A nanobody against DNA recombination-mediator protein A

The target is DNA recombination-mediator protein A from Rhodovirinae, possibly a single domain of it: MTKELTYAGIGARRTPIQYRTSMEKAASSLAKMGFILHSGAAQGADESFELGCNSVQGRKRIFLPFKGFRRHQSEYCNPSKEARIIASTFHPNWENVGNTGRNFHARNVYQVLGFDMRTPVCFVLCWTPNGKHVGGTGQALRMADHYEIPILNFAIHSQEEISERILEIYERNTE

The starting binder is a nanobody: QVQLQESGGGLVQAGGSLRLSCAASGNLSSIPVVGWYRQAPGKEREFVAAILRSGRTFYADSVKGRFTISRDNAKNTVYLQMNSLKPEDTAVYYCASFLLQYWGQGTQVTVSS

The site is mainly helical. One stretch of the target presents K25, A26, S29, K32 and M33, while another carries hydrophobic L167 among acidic E160, E164, E168 and E171. Numbering is sequential along each chain rather than by an antibody scheme, and all mutations are in the binder. Every structure and every shift in binding comes from computation, with no measurement to confirm it. The baseline is the best design so far.

1. Problem: Binder P32 in CDR1 rests on target E160, and Q101 in CDR3 touches K25 and hydrogen-bonds to S28. What follows from P32Y and Q101F? Solution: The modelled interaction gets much weaker. Y32 adds contact with Q159, and F101 still touches K25 and S28, but phenylalanine cannot make the hydrogen bond. That loss may contribute, as may removing proline's restraint on the loop.

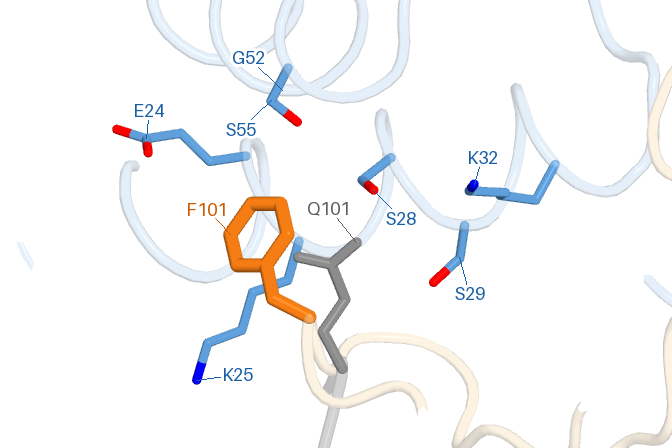
Q101F near target K25 and S28, with the old side chain gray, the new one orange and target residues blue. Throughout, dashed lines are the polar contacts of just the one model drawn; the description keeps to bonds found in a majority of the models.

2. Problem: Binder L99 in CDR3 lies against target A26 and S163, and Q101 against K25 and S28. How do L99K and Q101E fare? Solution: The pair is predicted to be strongly deleterious, and no reliable pose emerges. Putting a charge where leucine sat between the helices is plausibly costly.

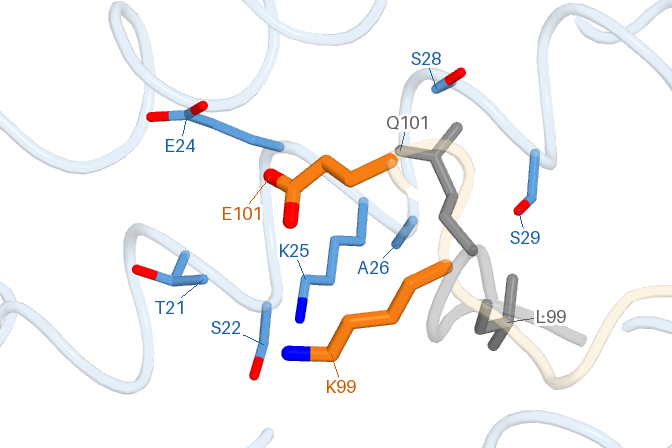
L99K and Q101E laid onto the baseline pose, near target K25, A26 and S28.

3. Problem: In CDR2, binder R53 forms a salt bridge with target E160, and R56 with E164 and E168. What do R53N and R56F do? Solution: Predicted affinity is far lower. N53 only grazes E160, and F56 scarcely reaches E164. Neutral side chains probably leave this acidic face without the countercharge it favors.

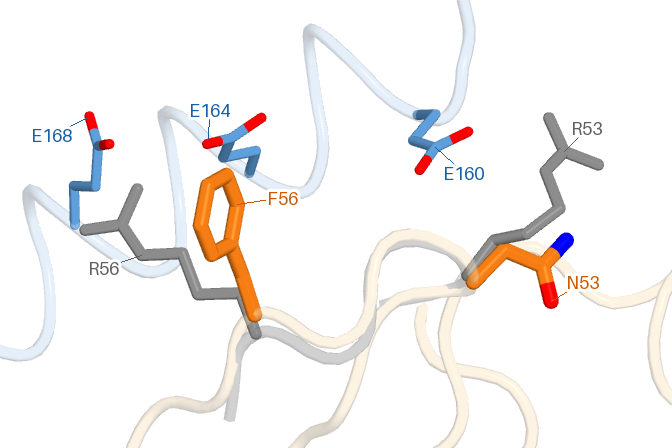
R53N and R56F beside target E160, E164 and E168.

4. Problem: Binder Y59 in CDR2 just brushes target E171, while L99 contacts A26 and S163. What comes of Y59N and L99W? Solution: The modelled interaction gets stronger, and both mutations enter the baseline. W99 keeps those contacts, adds S22, F154, Q159 and I162, and hydrogen-bonds to the Q159 backbone. N59 makes a backbone hydrogen bond with E171. The large indole seems to fill space that leucine left empty, though this candidate cannot separate the two mutations.

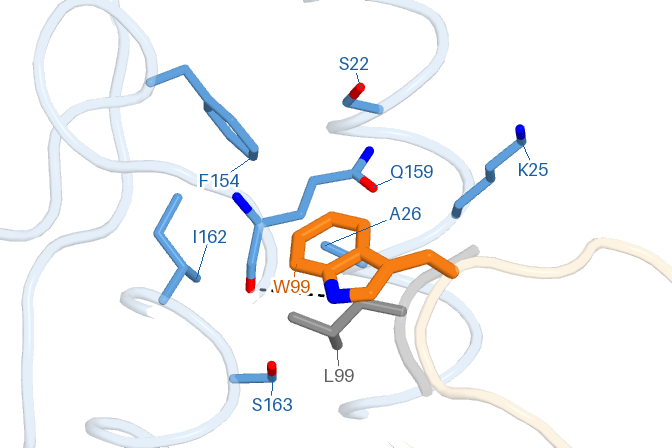
L99W among target S22, A26, F154, Q159, I162 and S163.

5. Problem: Binder L52 in CDR2 leans on target E164, and Q101 now rests on K25. What is expected of L52H and Q101H? Solution: Predicted affinity falls sharply. H52 adds E160 and H101 adds E24, while binder N59 loses its bond to E171. These contacts do not readily explain so large a drop.

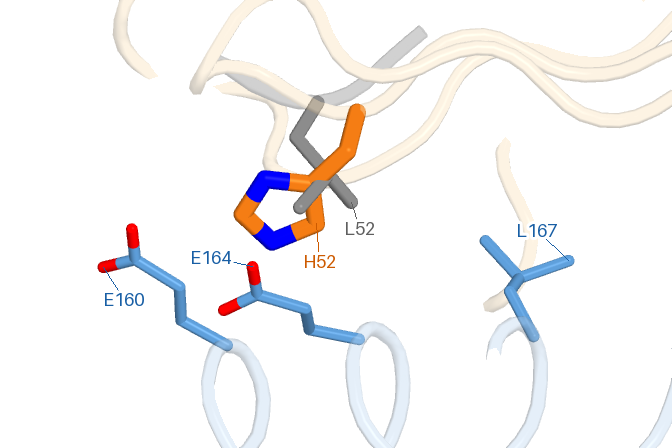
L52H near target E160, E164 and L167.

6. Problem: Binder F98 in CDR3 nestles against target A26, S29, L30, M33, S163 and I166, and L52 meets E164. What happens with L52A and F98Y? Solution: This candidate is predicted to be highly deleterious and has no dependable pose. Tyrosine's hydroxyl may be hard to accommodate in that largely nonpolar groove, and alanine offers less surface than leucine.

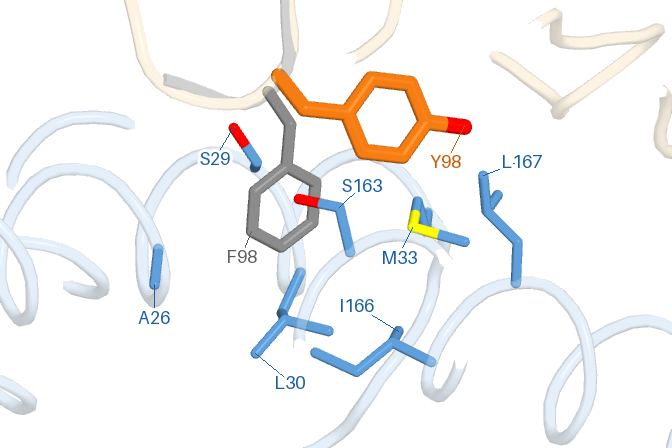
F98Y with target A26, S29, L30, M33 and I166.

7. Problem: Binder S97 in CDR3 hardly meets target S29, while its neighbor F98 occupies the groove. How do S97Y and F98L compare? Solution: The modelled interaction becomes far weaker. Y97 hydrogen-bonds to Q159, but L98 retains only S163 and the backbone bond to S29. Binder W99 also loses S22 and F154, suggesting that the altered loop seats less well.

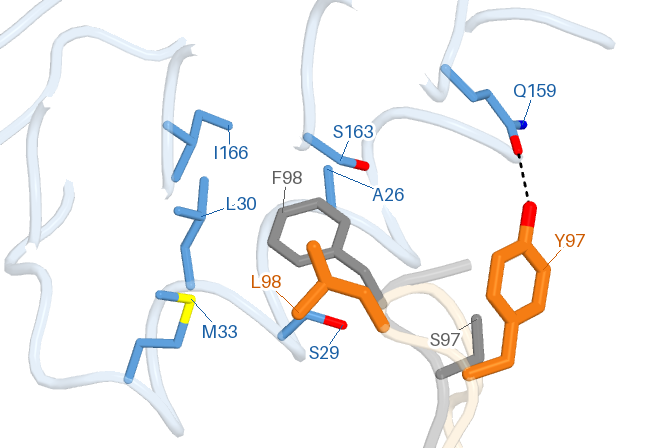
S97Y and F98L near target S29, Q159, S163 and I166.

8. Problem: Binder R56 pairs with target E164 and E168, and W99 sits against F154 and I162. Where do R56L and W99R lead? Solution: Predicted affinity is much lower, and the nanobody adopts a different pose. L56 now touches K32 and M33, while R99 hydrogen-bonds to the backbone of E171 and T174. Exchanging charged and hydrophobic character at both positions probably undermines the original fit.

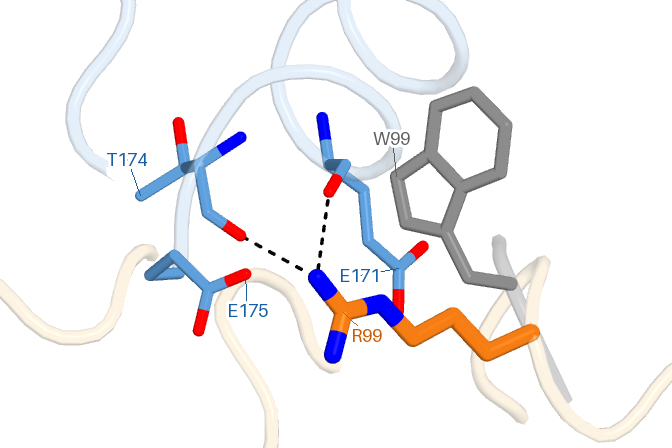
W99R near target E171, T174 and E175, with the baseline binder laid onto the new pose.

9. Problem: Binder R53 pairs with target E160, and F58 in CDR2 covers L167, E168 and E171. What is the effect of R53A and F58A? Solution: Together they are predicted to be severely deleterious. A53 makes no lasting contact, A58 loses E168, and binder F47 lets go of L167. New contacts from binder L52 and D61 apparently cannot replace the salt bridge and the ring.

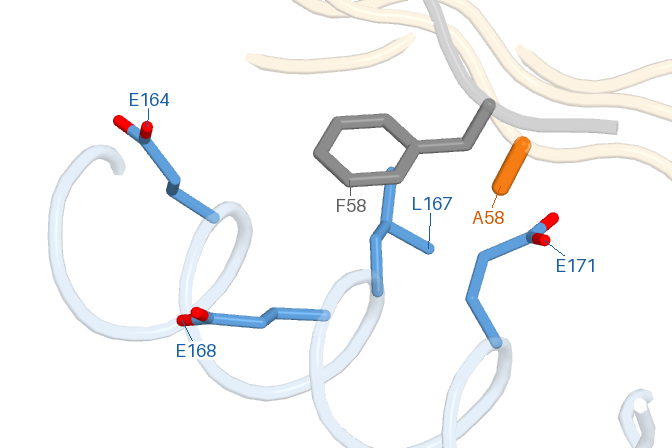
F58A beside target L167, E168 and E171.

10. Problem: Binder R53 has its salt bridge to target E160, and N59 its backbone bond to E171. What about R53F and N59T? Solution: Predicted affinity is lower. F53 and binder S54 hydrogen-bond to E160, but the charge pair is gone and T59 only skims E171. CDR3 loses some contacts too. The added bonds seem to be incomplete compensation.

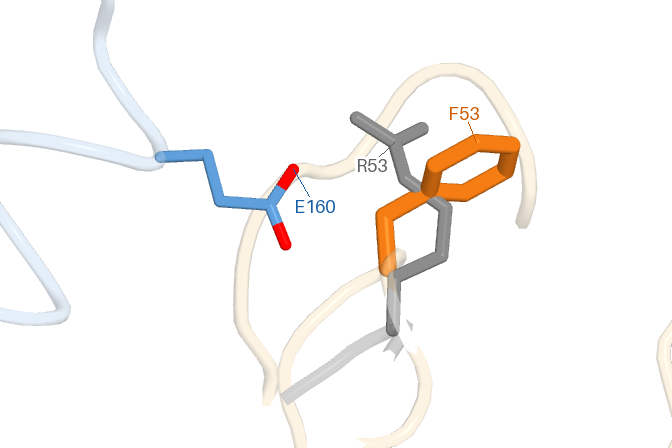
R53F next to target E160.

11. Problem: Binder N59 bonds to target E171 through the backbone, and F98 lies in the groove by A26, M33 and I166. What results from N59Y, which restores the starting residue, and F98M? Solution: The pair is predicted to be beneficial and joins W99 in the baseline. Y59 keeps the E171 bond, so asparagine is not required for it. M98 touches just A26, S29 and I166, while binder P32 gains Q159 and R53 adds a backbone bond to E160. Flexible methionine may let the interface settle where branched leucine did not, but neither mutation is tested alone.

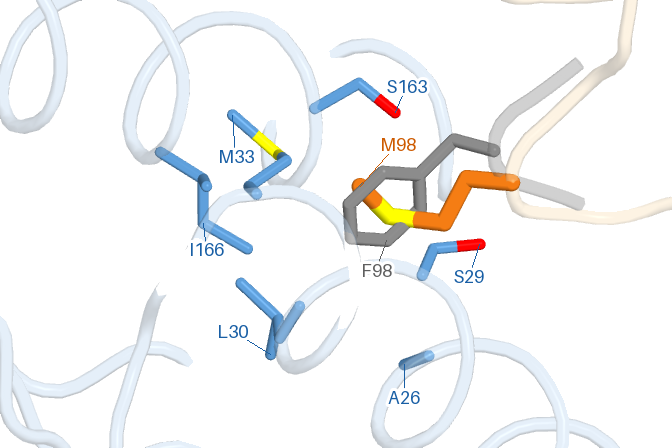
F98M among target A26, S29, M33 and I166.

12. Problem: Binder R56 bridges target E164 and E168, while W99 lies against F154 and I162 and now hydrogen-bonds to S163. How do R56Y and W99F perform? Solution: The modelled interaction is much weaker, with no trustworthy pose. Tyrosine lacks arginine's charge, and phenylalanine is smaller than tryptophan and has no ring NH to donate. Either difference could matter.

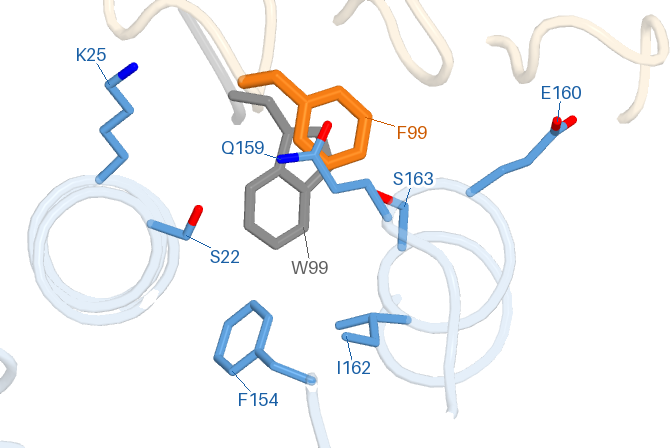
W99F laid onto the baseline pose, near target F154, I162 and S163.

13. Problem: Binder R53 and R56 engage target E160, E164 and E168. What changes with R53K and R56P? Solution: Predicted affinity drops steeply. K53 touches E160 without a salt bridge, and P56 barely reaches E164. A positive charge evidently does not guarantee pairing, and proline may also distort the loop.

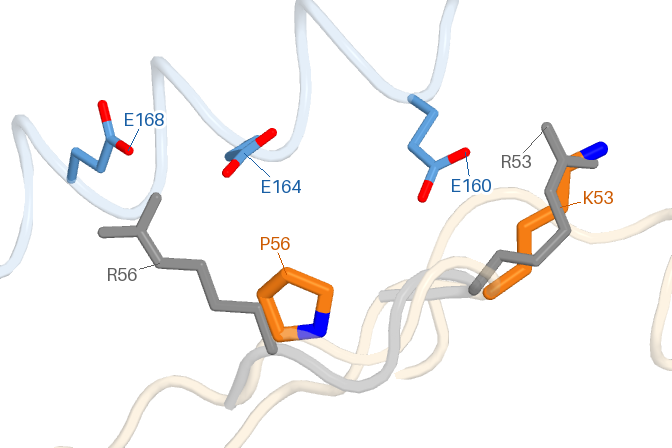
R53K and R56P facing target E160, E164 and E168.

14. Problem: Binder P32 contacts target Q159 and E160, and F58 spans L167, E168 and E171. What do P32V and F58N bring? Solution: The modelled interaction weakens greatly. V32 loses Q159, and N58 stays on L167 and hydrogen-bonds to E171 but loses E168. Backbone bonds from binder R53, S54 and Y59 disappear, hinting that the proline, the aromatic ring or both help position CDR2.

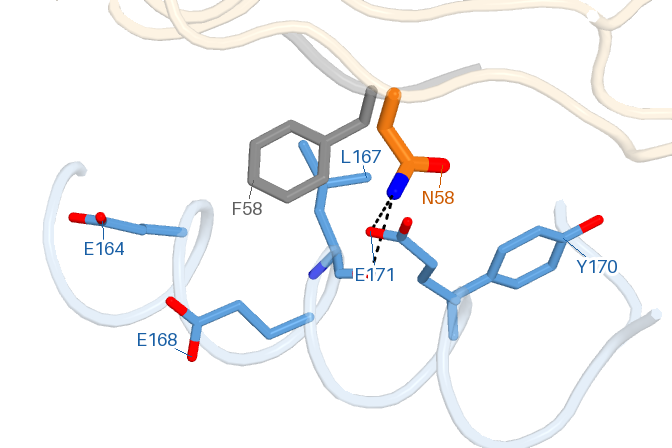
F58N near target L167, E168 and E171.

15. Problem: Binder R56 pairs with target E164 and E168, and Q101 rests on K25. What is the outcome of R56K and Q101P? Solution: The candidate is predicted to be deleterious. K56 preserves both salt bridges but packs less against those glutamates, and P101 nearly loses K25. Arginine's broader head group may fit better, or proline may constrain CDR3 unfavorably.

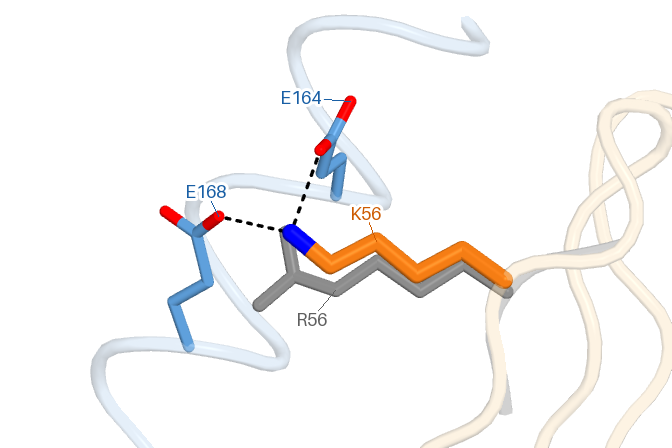
R56K beside target E164 and E168.

The best design overall is candidate 11, which differs from the start by F98M and L99W, with higher predicted affinity and a confidently modelled interface: QVQLQESGGGLVQAGGSLRLSCAASGNLSSIPVVGWYRQAPGKEREFVAAILRSGRTFYADSVKGRFTISRDNAKNTVYLQMNSLKPEDTAVYYCASMWLQYWGQGTQVTVSS

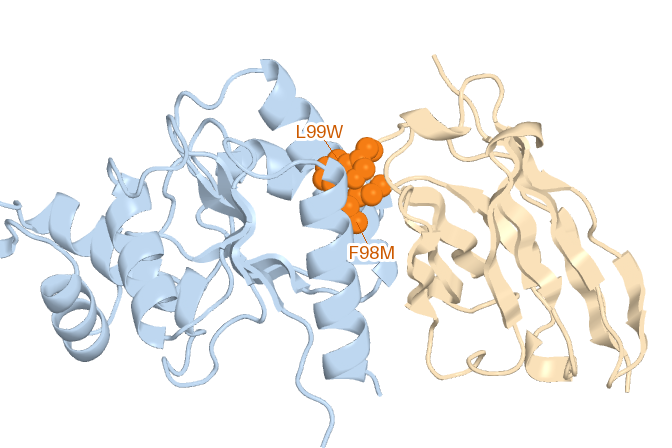
The final complex, with the target pale blue, the binder pale orange and the side chains that differ from the start as orange spheres.

The predictions favor a binder that fills the space between the target's helices and complements its acidic face. In CDR3, that means tryptophan at 99, large enough to reach target F154 and I162 and able to donate a hydrogen bond, and a flexible, nonpolar methionine at 98 against A26 and I166. In CDR2, it means arginines at 53 and 56 for target E160, E164 and E168, and an aromatic ring at 58 over L167. Binder P32, L52 and Q101 are best retained, while 59 accepts tyrosine or asparagine. The predictions argue against charge at 99, neutral replacements for the arginines and small side chains at 58. Because the mutations come in pairs, each single-position preference remains an inference.